Side-chain swaps in an antibody Fv modelled against a ribonuclease P protein

The target, the protein component of ribonuclease P from Bacteroidota: MCVKVKNYLYQSNYSTKVPAKFNKQERLCSKKQIDLLFQKGSSTIAFPLKLIYMETELAYVKPCQAMFVVPKRSFKKAHDRNKLKRRMREAYRLNKNALYEALNLKNKKIILSFLFVGKKAEEYKEIETAIILQLKKIEVALKPVK

The starting antibody Fv: VH: QVQLKQSDAELVKPGASVKISCKASGYTSTLAVMHWVKQKPEQGLDWIGYIIMEPNHIKYNEKFKDKVTLTADKSSSTASMHLNSLTSEDSAVYFCKREFATEQYWGQGTTLTVSS VL: DILMTQSHKFMSTSVGDRVSITCKASQDVWKFVAWYQQKPGRSPKVLIYSASNRYTGVPDRFTGSGSGTDFTLTISNVQSEDLTDYFCQQDFSLPLTFGVGTKLELK

Backbone model:
Amino acid sequence: MCVKVKNYLYQSNYSTKVPAKFNKQERLCSKKQIDLLFQKGSSTIAFPLKLIYMETELAYVKPCQAMFVVPKRSFKKAHDRNKLKRRMREAYRLNKNALYEALNLKNKKIILSFLFVGKKAEEYKEIETAIILQLKKIEVALKPVK
Amino acid sequence: QVQLKQSDAELVKPGASVKISCKASGYTSTLAVMHWVKQKPEQGLDWIGYIIMEPNHIKYNEKFKDKVTLTADKSSSTASMHLNSLTSEDSAVYFCKREFATEQYWGQGTTLTVSS
Amino acid sequence: DILMTQSHKFMSTSVGDRVSITCKASQDVWKFVAWYQQKPGRSPKVLIYSASNRYTGVPDRFTGSGSGTDFTLTISNVQSEDLTDYFCQQDFSLPLTFGVGTKLELK
């Protein structure tokens, strides 16, 4: 569920290993950008997920916005879809930082959609493996170097 | 520039096994998806499965899971398809197809003829 | 399995004409359809990916459209080299599936 929220930056002066977070501003919610992503984005598969992605301009400081989609046709009950979405978001949250670092180094911003294309609910480990692979594909695809 | 070179045509007897290889040259990525596709004469294309070399992620079309084994050797950038217990129904042209990001490349095809 | 139906196995046209080849998916595949051209004895060549994006080097006369279940490949100003086979394919769900093809012939 997308929520419109104003975030006010809060500064901490203590150096910590911050736990992975997935803030509302990291969620892809712009209808215009979502439409463009599905129209023009590049796609790749690592079953049970299809990833659609594209470079774009983002107003926020973070280099990436992501959305997670489970088609109604595949899973009729909202509870089942929400459970799968939570698993995808959690796997993304825990594994996104290497991609963020690569994007920042290259001064690039992207939008992503993870689309569940499996016919049955998959276990968290299968979803996490696909997420990790998909994120690495983007990281490598962001070359060239110079 | 990526090029895919498939192994030569095969003429084999029923009951035998065969290995069809697909070697990628040029820039190689172990994260690319290597698909395999079967085409019988005057028929459509059947998707067999795919392999991603690292982390060795493999998916099969259910109708081929007992016929085909997909493997990859990342040191040689070669994907291979092993077909077992060959019958005349396995006679076809087999293609490999590599996709990564927006890039898509096809091998030239390998003709397999199973003849008694 | 998602069935991809091309309703016409053969279509007749003339050089210079505009022709539309259709493909219908048995269920929603969003925009995840590709179109291929295949000449006899050759491997398929991708023309369109994600329903409407031309692959690098594909002439402007090839246009893809559609989403959901109904997809169209349109060839404007047909050239003699375009008189060959065309396949749609869904890459939404496994197993990936292809249409049986439409052969474009000279009228």

The site centred on the target strands carrying Ser42 to Ala46, Lys50 to Tyr53, Val69 and Leu115, with helices contributing Phe38 to Lys40 and the surface from Leu133 to Ala141. In the starting model, VH lay against the latter helix and target Ile45 and Phe47, while VL covered target Phe38, Lys50, Leu115 and Val117. Antibody residues are marked VH or VL, and numbering is sequential along each chain. All structures and outcomes here were computed, and none came from a binding measurement. Each variant was compared with the parent sequence, meaning the best design up to that point.

VH Val33Leu, in CDR-H1, was predicted to bind about as well as the parent sequence and was not kept. Valine only grazed target Thr44, Ile45 and Lys137, and the longer leucine did the same. Contacts appeared elsewhere, between VL Phe32 and target Phe38 and between VL Ser93 and the backbone of target Val117, without any net benefit.

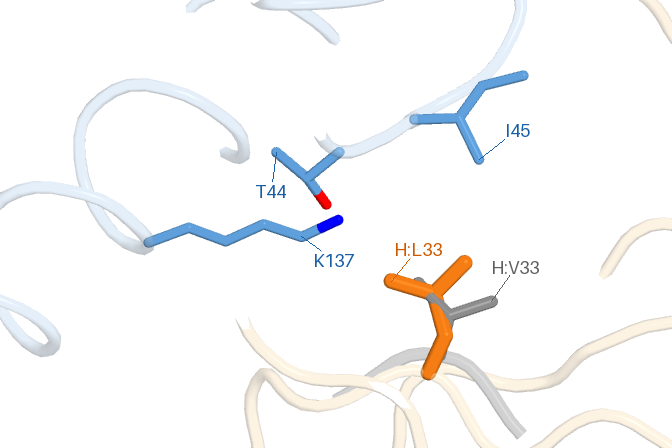
VH Val33Leu beside target Thr44, Ile45 and Lys137, with the old side chain in gray, the new one in orange and target residues in blue. Each close-up shows one of several predicted models, with close polar atoms joined by dashes; the text counts only contacts that most of the models share.

VH Leu31Trp gave a far poorer predicted binder and was discarded. Leucine had rested against target Lys136, Lys137 and Val140; tryptophan reached target Leu133 but left Lys137. The bulky indole may fit this helix surface badly, although the small shift in contacts does not explain so large a loss.

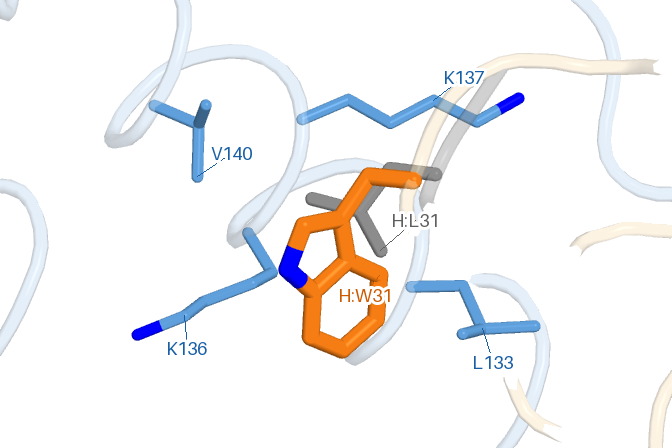
VH Leu31Trp with target Leu133, Lys136, Lys137 and Val140.

VH Tyr50Asp + VH Phe100Tyr + VL Ser52Thr was predicted to be severely damaging and was dropped. The variant could not be placed reliably on the target, so only the old contacts offered clues. VH Tyr50 had lain against target Ile45 and hydrogen-bonded to the Phe47 backbone, VH Phe100 had covered target Val140 and Ala141, and VL Ser52 had no stable partner. Adding charge or polarity at hydrophobic contacts was a plausible cause, but no single swap could be blamed.

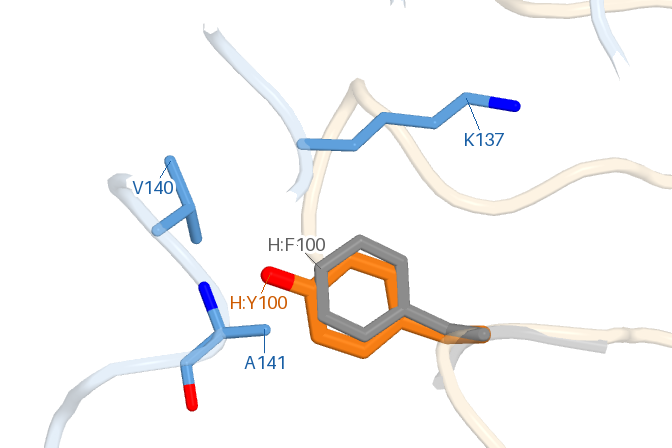
VH Phe100Tyr, with the variant laid onto the earlier design's pose, near target Lys137, Val140 and Ala141.

VH Tyr50Phe + VL Lys31Asn + VL Asp91Tyr was predicted to bind far worse, again without a trustworthy bound arrangement, and the parent sequence stood. The swaps removed the hydroxyl of VH Tyr50, its likely link to the target Phe47 backbone, and replaced the lysine that touched target Gln39. They also put a large neutral ring where VL Asp91 had formed a salt bridge with target Lys50. Lost polar pairing or crowding could each have contributed.

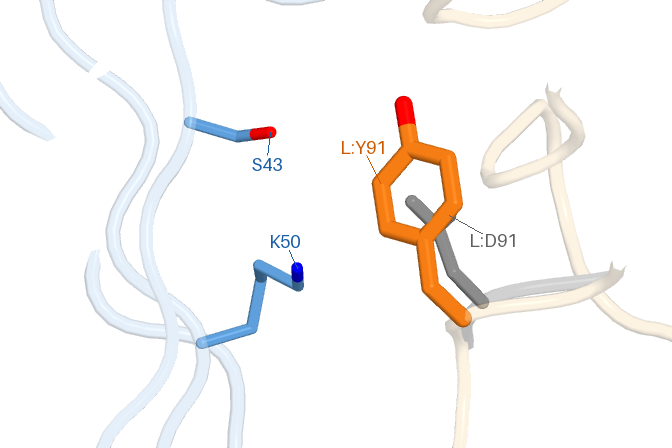
VL Asp91Tyr with target Ser43 and Lys50.

VL Lys31Ile, in CDR-L1, was predicted to be tolerated, with no gain to justify keeping it. The position exchanged contact with target Gln39 for contact with Phe38, while VH Ile52 lost its hold on target Leu133. A positive charge at VL position 31 therefore seemed dispensable.

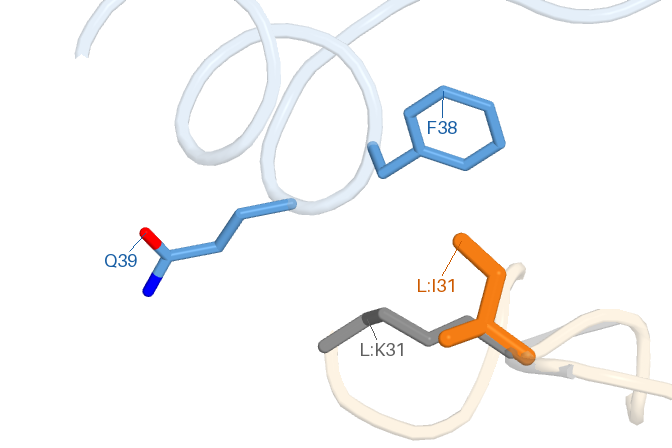
VL Lys31Ile beside target Phe38 and Gln39.

VL Phe92Tyr, in CDR-L3, produced a better predicted binder, which became the parent sequence. Both rings lay against target Leu115 and Val117, so the contacts did not reveal the reason. Tyrosine preserves the aromatic face and adds a hydroxyl that may suit the edge of a hydrophobic patch, but no new hydrogen bond was seen.

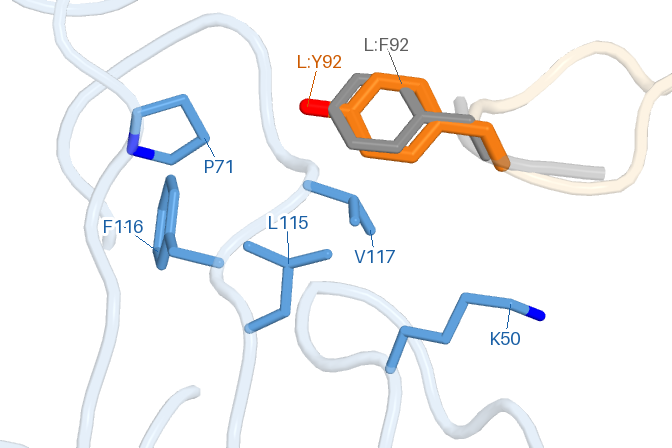
VL Phe92Tyr among target Lys50, Pro71, Leu115, Phe116 and Val117.

VH Ala101Arg + VH Thr102Pro + VL Tyr92Leu was predicted to bind worse and was set aside. The arginine hydrogen-bonded to target Ser43 but brought its positive charge close to target Lys50. The leucine only skimmed target Leu115 and Val117, which the ring had covered, and the proline, like threonine before it, hardly met target Ser42. Charge repulsion and thinner hydrophobic contact were both reasonable explanations.

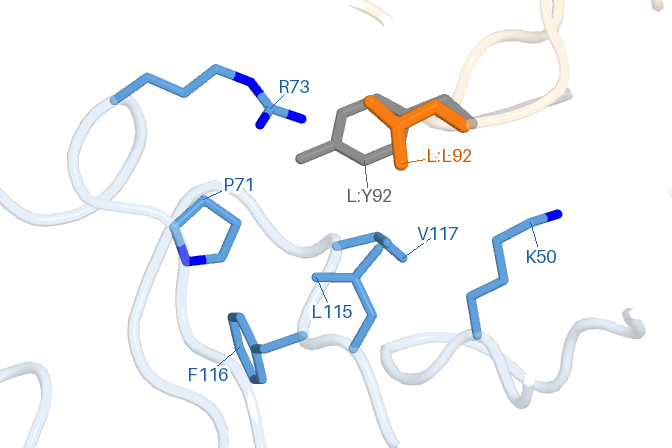
VL Tyr92Leu with target Lys50, Arg73, Leu115, Val117 and their neighbours.

VL Phe32Gly + VL Ser52Asp + VL Tyr92Leu was a much poorer predicted binder and was rejected. No dependable model of the complex emerged. In the parent sequence, VL Phe32 had sat against target Lys50, Ile52 and Leu115, sharing the last with VL Tyr92, while VL Ser52 merely brushed target Gln39. Removing both rings probably stripped much of the cover from this hydrophobic strand surface.

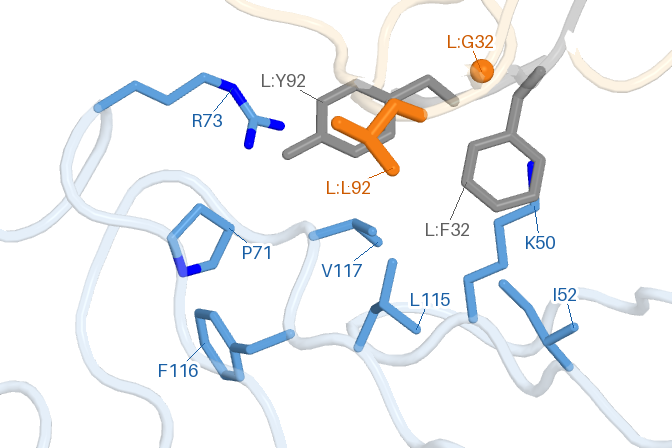
VL Tyr92Leu and VL Phe32Gly with target residues including Lys50, Ile52, Leu115 and Val117.

VH Val33Glu + VL Asn53Arg + VL Leu96Phe was predicted to be advantageous, and all three swaps entered the parent sequence. Where valine had made only glancing contact, glutamate formed a salt bridge with target Lys137, hydrogen-bonded to Thr44 and lay against Ile45. The arginine ran along target Lys40 and hydrogen-bonded to its backbone, and the phenylalanine just reached target Ile45. Among other shifts, VH Phe100 gained contact with target Lys137 and VL Asp91 lost its salt bridge to target Lys50. The new polar contacts may have driven the gain, but the swaps were not tested separately.

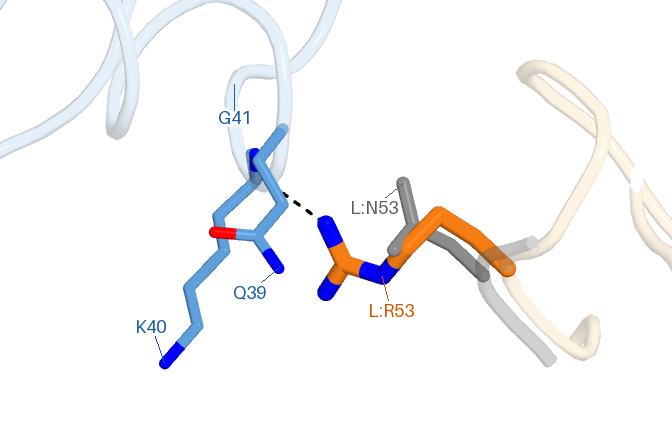
VL Asn53Arg beside target Gln39, Lys40 and Gly41.

VH Glu33Leu + VH Glu99Gln + VL Trp30Met was predicted to be damaging and was not carried forward. Leucine gave up the salt bridge to target Lys137 and the hydrogen bond to Thr44. Methionine retained target Phe38 but no longer spanned Val69 and Leu115 as the broad indole had. VH position 99 had no steady contact in either form, so the other two swaps were the likelier causes.

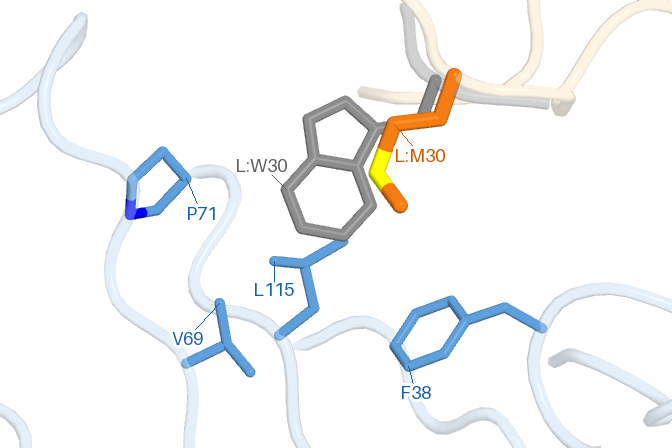
VL Trp30Met with target Phe38, Val69, Pro71 and Leu115.

VH Ala101Phe, in CDR-H3, was predicted to bind better and was adopted into the parent sequence. Alanine had scarcely reached target Ser43, Tyr53 and Ala141. The phenyl ring settled between the target's strand residues Ser42, Ser43, Thr44, Leu51 and Tyr53 and its helix residues Lys137, Ile138 and Ala141. As the only swap, it accounted for the gain, most likely by filling a vacant pocket with a large uncharged group. VL Gln27 lost contact with target Arg73 in the same model.

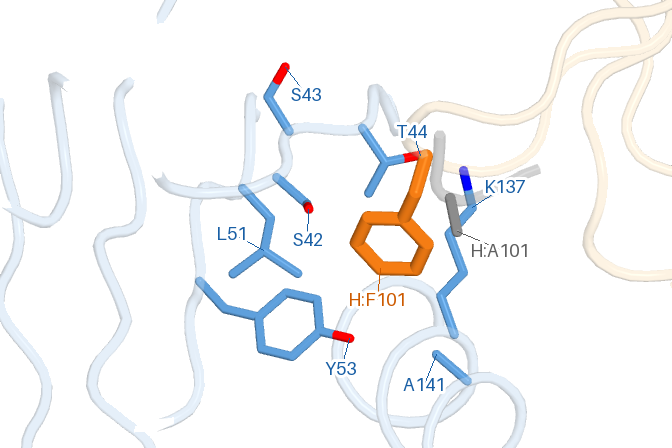
VH Ala101Phe among target Ser42, Ser43, Thr44, Leu51, Tyr53, Lys137 and Ala141.

VH Ser29Asn left predicted binding essentially unchanged, and serine was retained. Asparagine made fuller contact with target Val140, but a little more contact at this spot apparently counted for little.

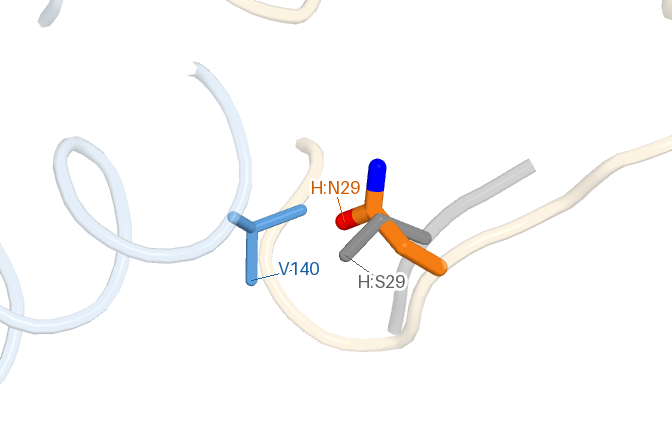
VH Ser29Asn next to target Val140.

VH Ser29Asp + VH Glu33Leu + VL Arg53Asn was predicted to be tolerated but did not displace the parent sequence. Aspartate only brushed target Val140, and leucine again forfeited the polar links to target Thr44 and Lys137. Asparagine hydrogen-bonded to the target backbone at Gln39, whereas arginine had done so at Lys40 and Gly41. New contacts of VH Thr102 with target Ser42 and VL Leu94 with target Ile45 may have compensated. With VH Phe101 present, neither VH Glu33 nor VL Arg53 appeared essential.

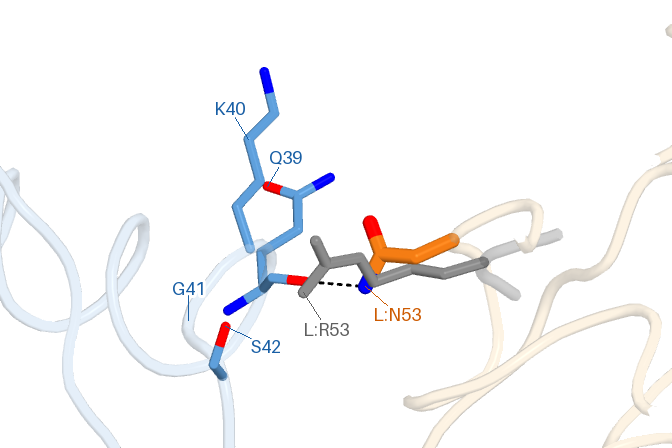
VL Arg53Asn with target Gln39, Lys40, Gly41 and Ser42.

VH His57Tyr + VH Phe101Pro + VL Arg53Asn made a poorer predicted binder and was discarded. Proline kept only target Tyr53 and Ala141 from the pocket, and asparagine lost the backbone hydrogen bonds made by arginine. Tyrosine added contact with target Thr129 and a hydrogen bond to the Phe47 backbone, and VH Lys59 gained a salt bridge with target Glu126, but these did not make up the difference. Because VL Arg53Asn had been tolerated in the preceding combination, loss of the phenyl ring was the leading suspect.

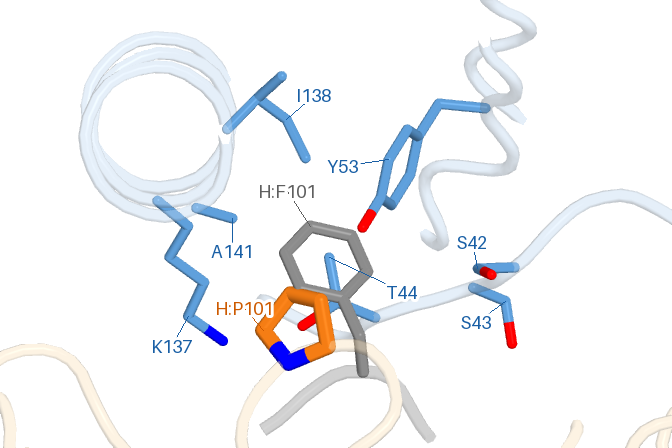
VH Phe101Pro with target Ser42, Ser43, Thr44, Tyr53, Lys137, Ile138 and Ala141.

VH Thr102Ser was predicted to bind neither better nor worse, so the parent sequence stayed. A faint contact with target Ser42 gave way to a faint one with Ser43, and VL Gln27 regained target Arg73. The threonine methyl group seemed to contribute little.

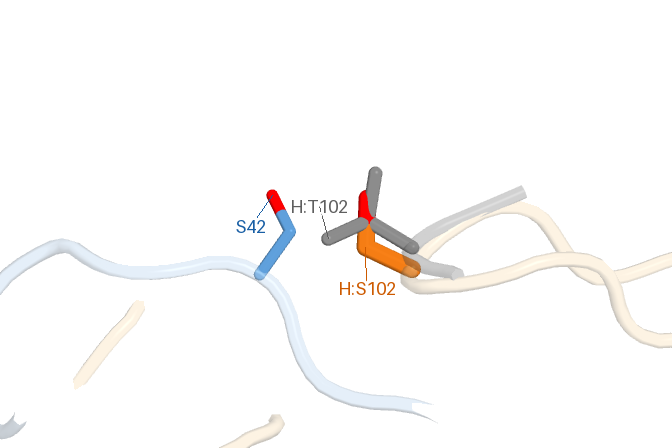
VH Thr102Ser beside target Ser42.

VH Ser29Arg + VH Leu31Met + VL Phe96Leu was a comparable predicted binder and was not adopted. Arginine hydrogen-bonded to the target backbone at Val140 and Lys143 and lay against Val140 and Val145. Methionine kept the helix contacts of leucine, including target Lys137, which tryptophan had lost, and added Leu133. Against this, VL position 96 and VH Glu33 drew away from target Ile45, although VL Leu94 picked it up, and VH Phe101 lost target Ile138. The gains and losses may have cancelled.

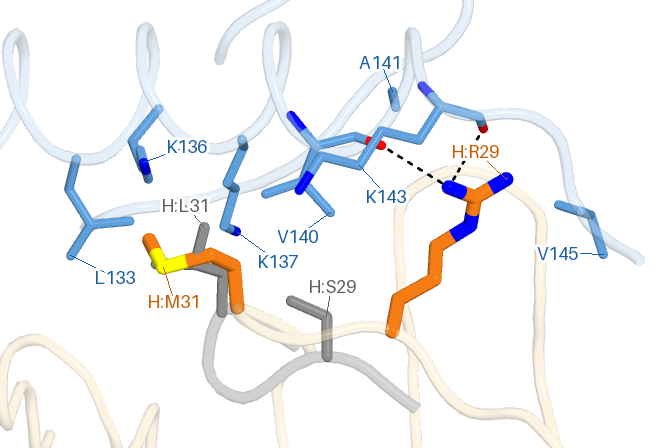
VH Leu31Met and VH Ser29Arg with target Leu133, Lys136, Lys137, Val140, Ala141, Lys143 and Val145.

VH Glu33Ile + VH Phe101Gly + VL Arg53Asn was predicted to bind worse and was dropped. Glycine left the pocket nearly empty, with only traces of contact at target Ser43 and Tyr53, and neighbouring VH Phe100 lost target Lys137. Isoleucine still met target Ile45 but could not make the polar links of glutamate, while asparagine bonded to the target Gln39 backbone. A similar pair of swaps at VH 33 and VL 53 had been tolerated with the ring in place, which again pointed to VH position 101.

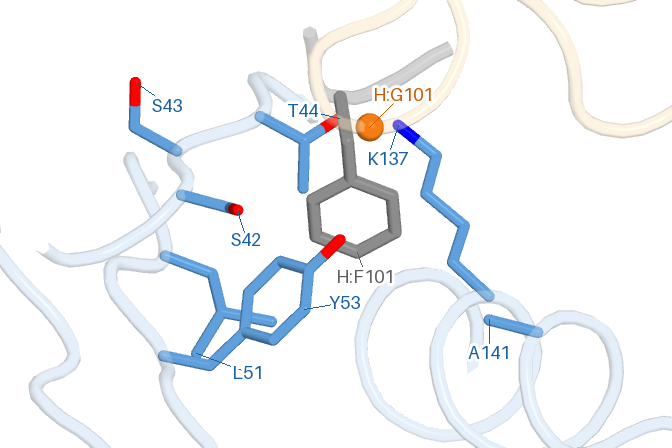
VH Phe101Gly among target Ser42, Ser43, Thr44, Leu51, Tyr53, Lys137 and Ala141.

The best design overall carried VH Val33Glu + VH Ala101Phe + VL Asn53Arg + VL Phe92Tyr + VL Leu96Phe. It was a far better predicted binder than the starting Fv, and its interface was modelled with confidence.

Its sequence: VH: QVQLKQSDAELVKPGASVKISCKASGYTSTLAEMHWVKQKPEQGLDWIGYIIMEPNHIKYNEKFKDKVTLTADKSSSTASMHLNSLTSEDSAVYFCKREFFTEQYWGQGTTLTVSS VL: DILMTQSHKFMSTSVGDRVSITCKASQDVWKFVAWYQQKPGRSPKVLIYSASRRYTGVPDRFTGSGSGTDFTLTISNVQSEDLTDYFCQQDYSLPFTFGVGTKLELK

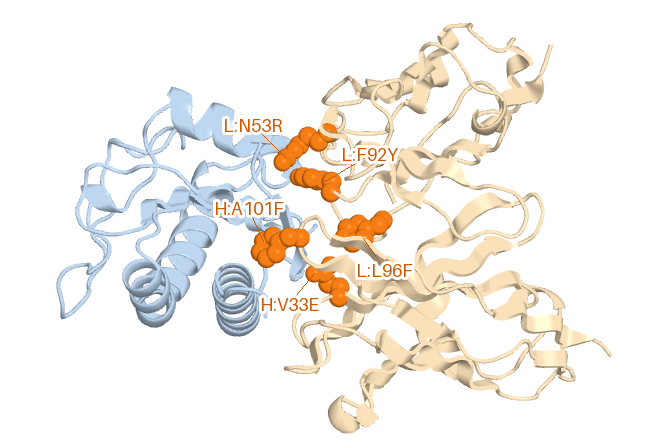
The whole final complex, with the target in pale blue, the antibody in pale orange and the side chains that differ from the start as orange spheres.

Taken together, the predictions favored aromatic side chains on two parts of this target. One was the pocket between the strands and the helix, lined by target Tyr53, Ile138 and Ala141, where phenylalanine at VH 101 was an improvement on its own. The other was the hydrophobic surface of target Phe38, Ile52, Val69, Leu115 and Val117, covered by VL Trp30, VL Phe32 and VL position 92, where tyrosine outperformed phenylalanine. The best model also retained VH Leu31 and VH Phe100 along the helix, VH Tyr50 at target Ile45 and Phe47, and VL Asp91 beside target Lys50. Glutamate at VH 33, arginine at VL 53 and phenylalanine at VL 96 helped as a group, although each could later be replaced in some combination. VH 29, VH 102 and VL 31 offered room for variation.

The predictions argued most directly against tryptophan at VH 31, where a flexible aliphatic side chain seemed to suit the helix. On the less certain evidence of combined swaps, they also disfavored glycine or proline at VH 101, a positive charge there near target Lys50, non-aromatic residues at VL 30, 32 and 92, and replacement of VH Tyr50, VH Phe100 or VL Asp91.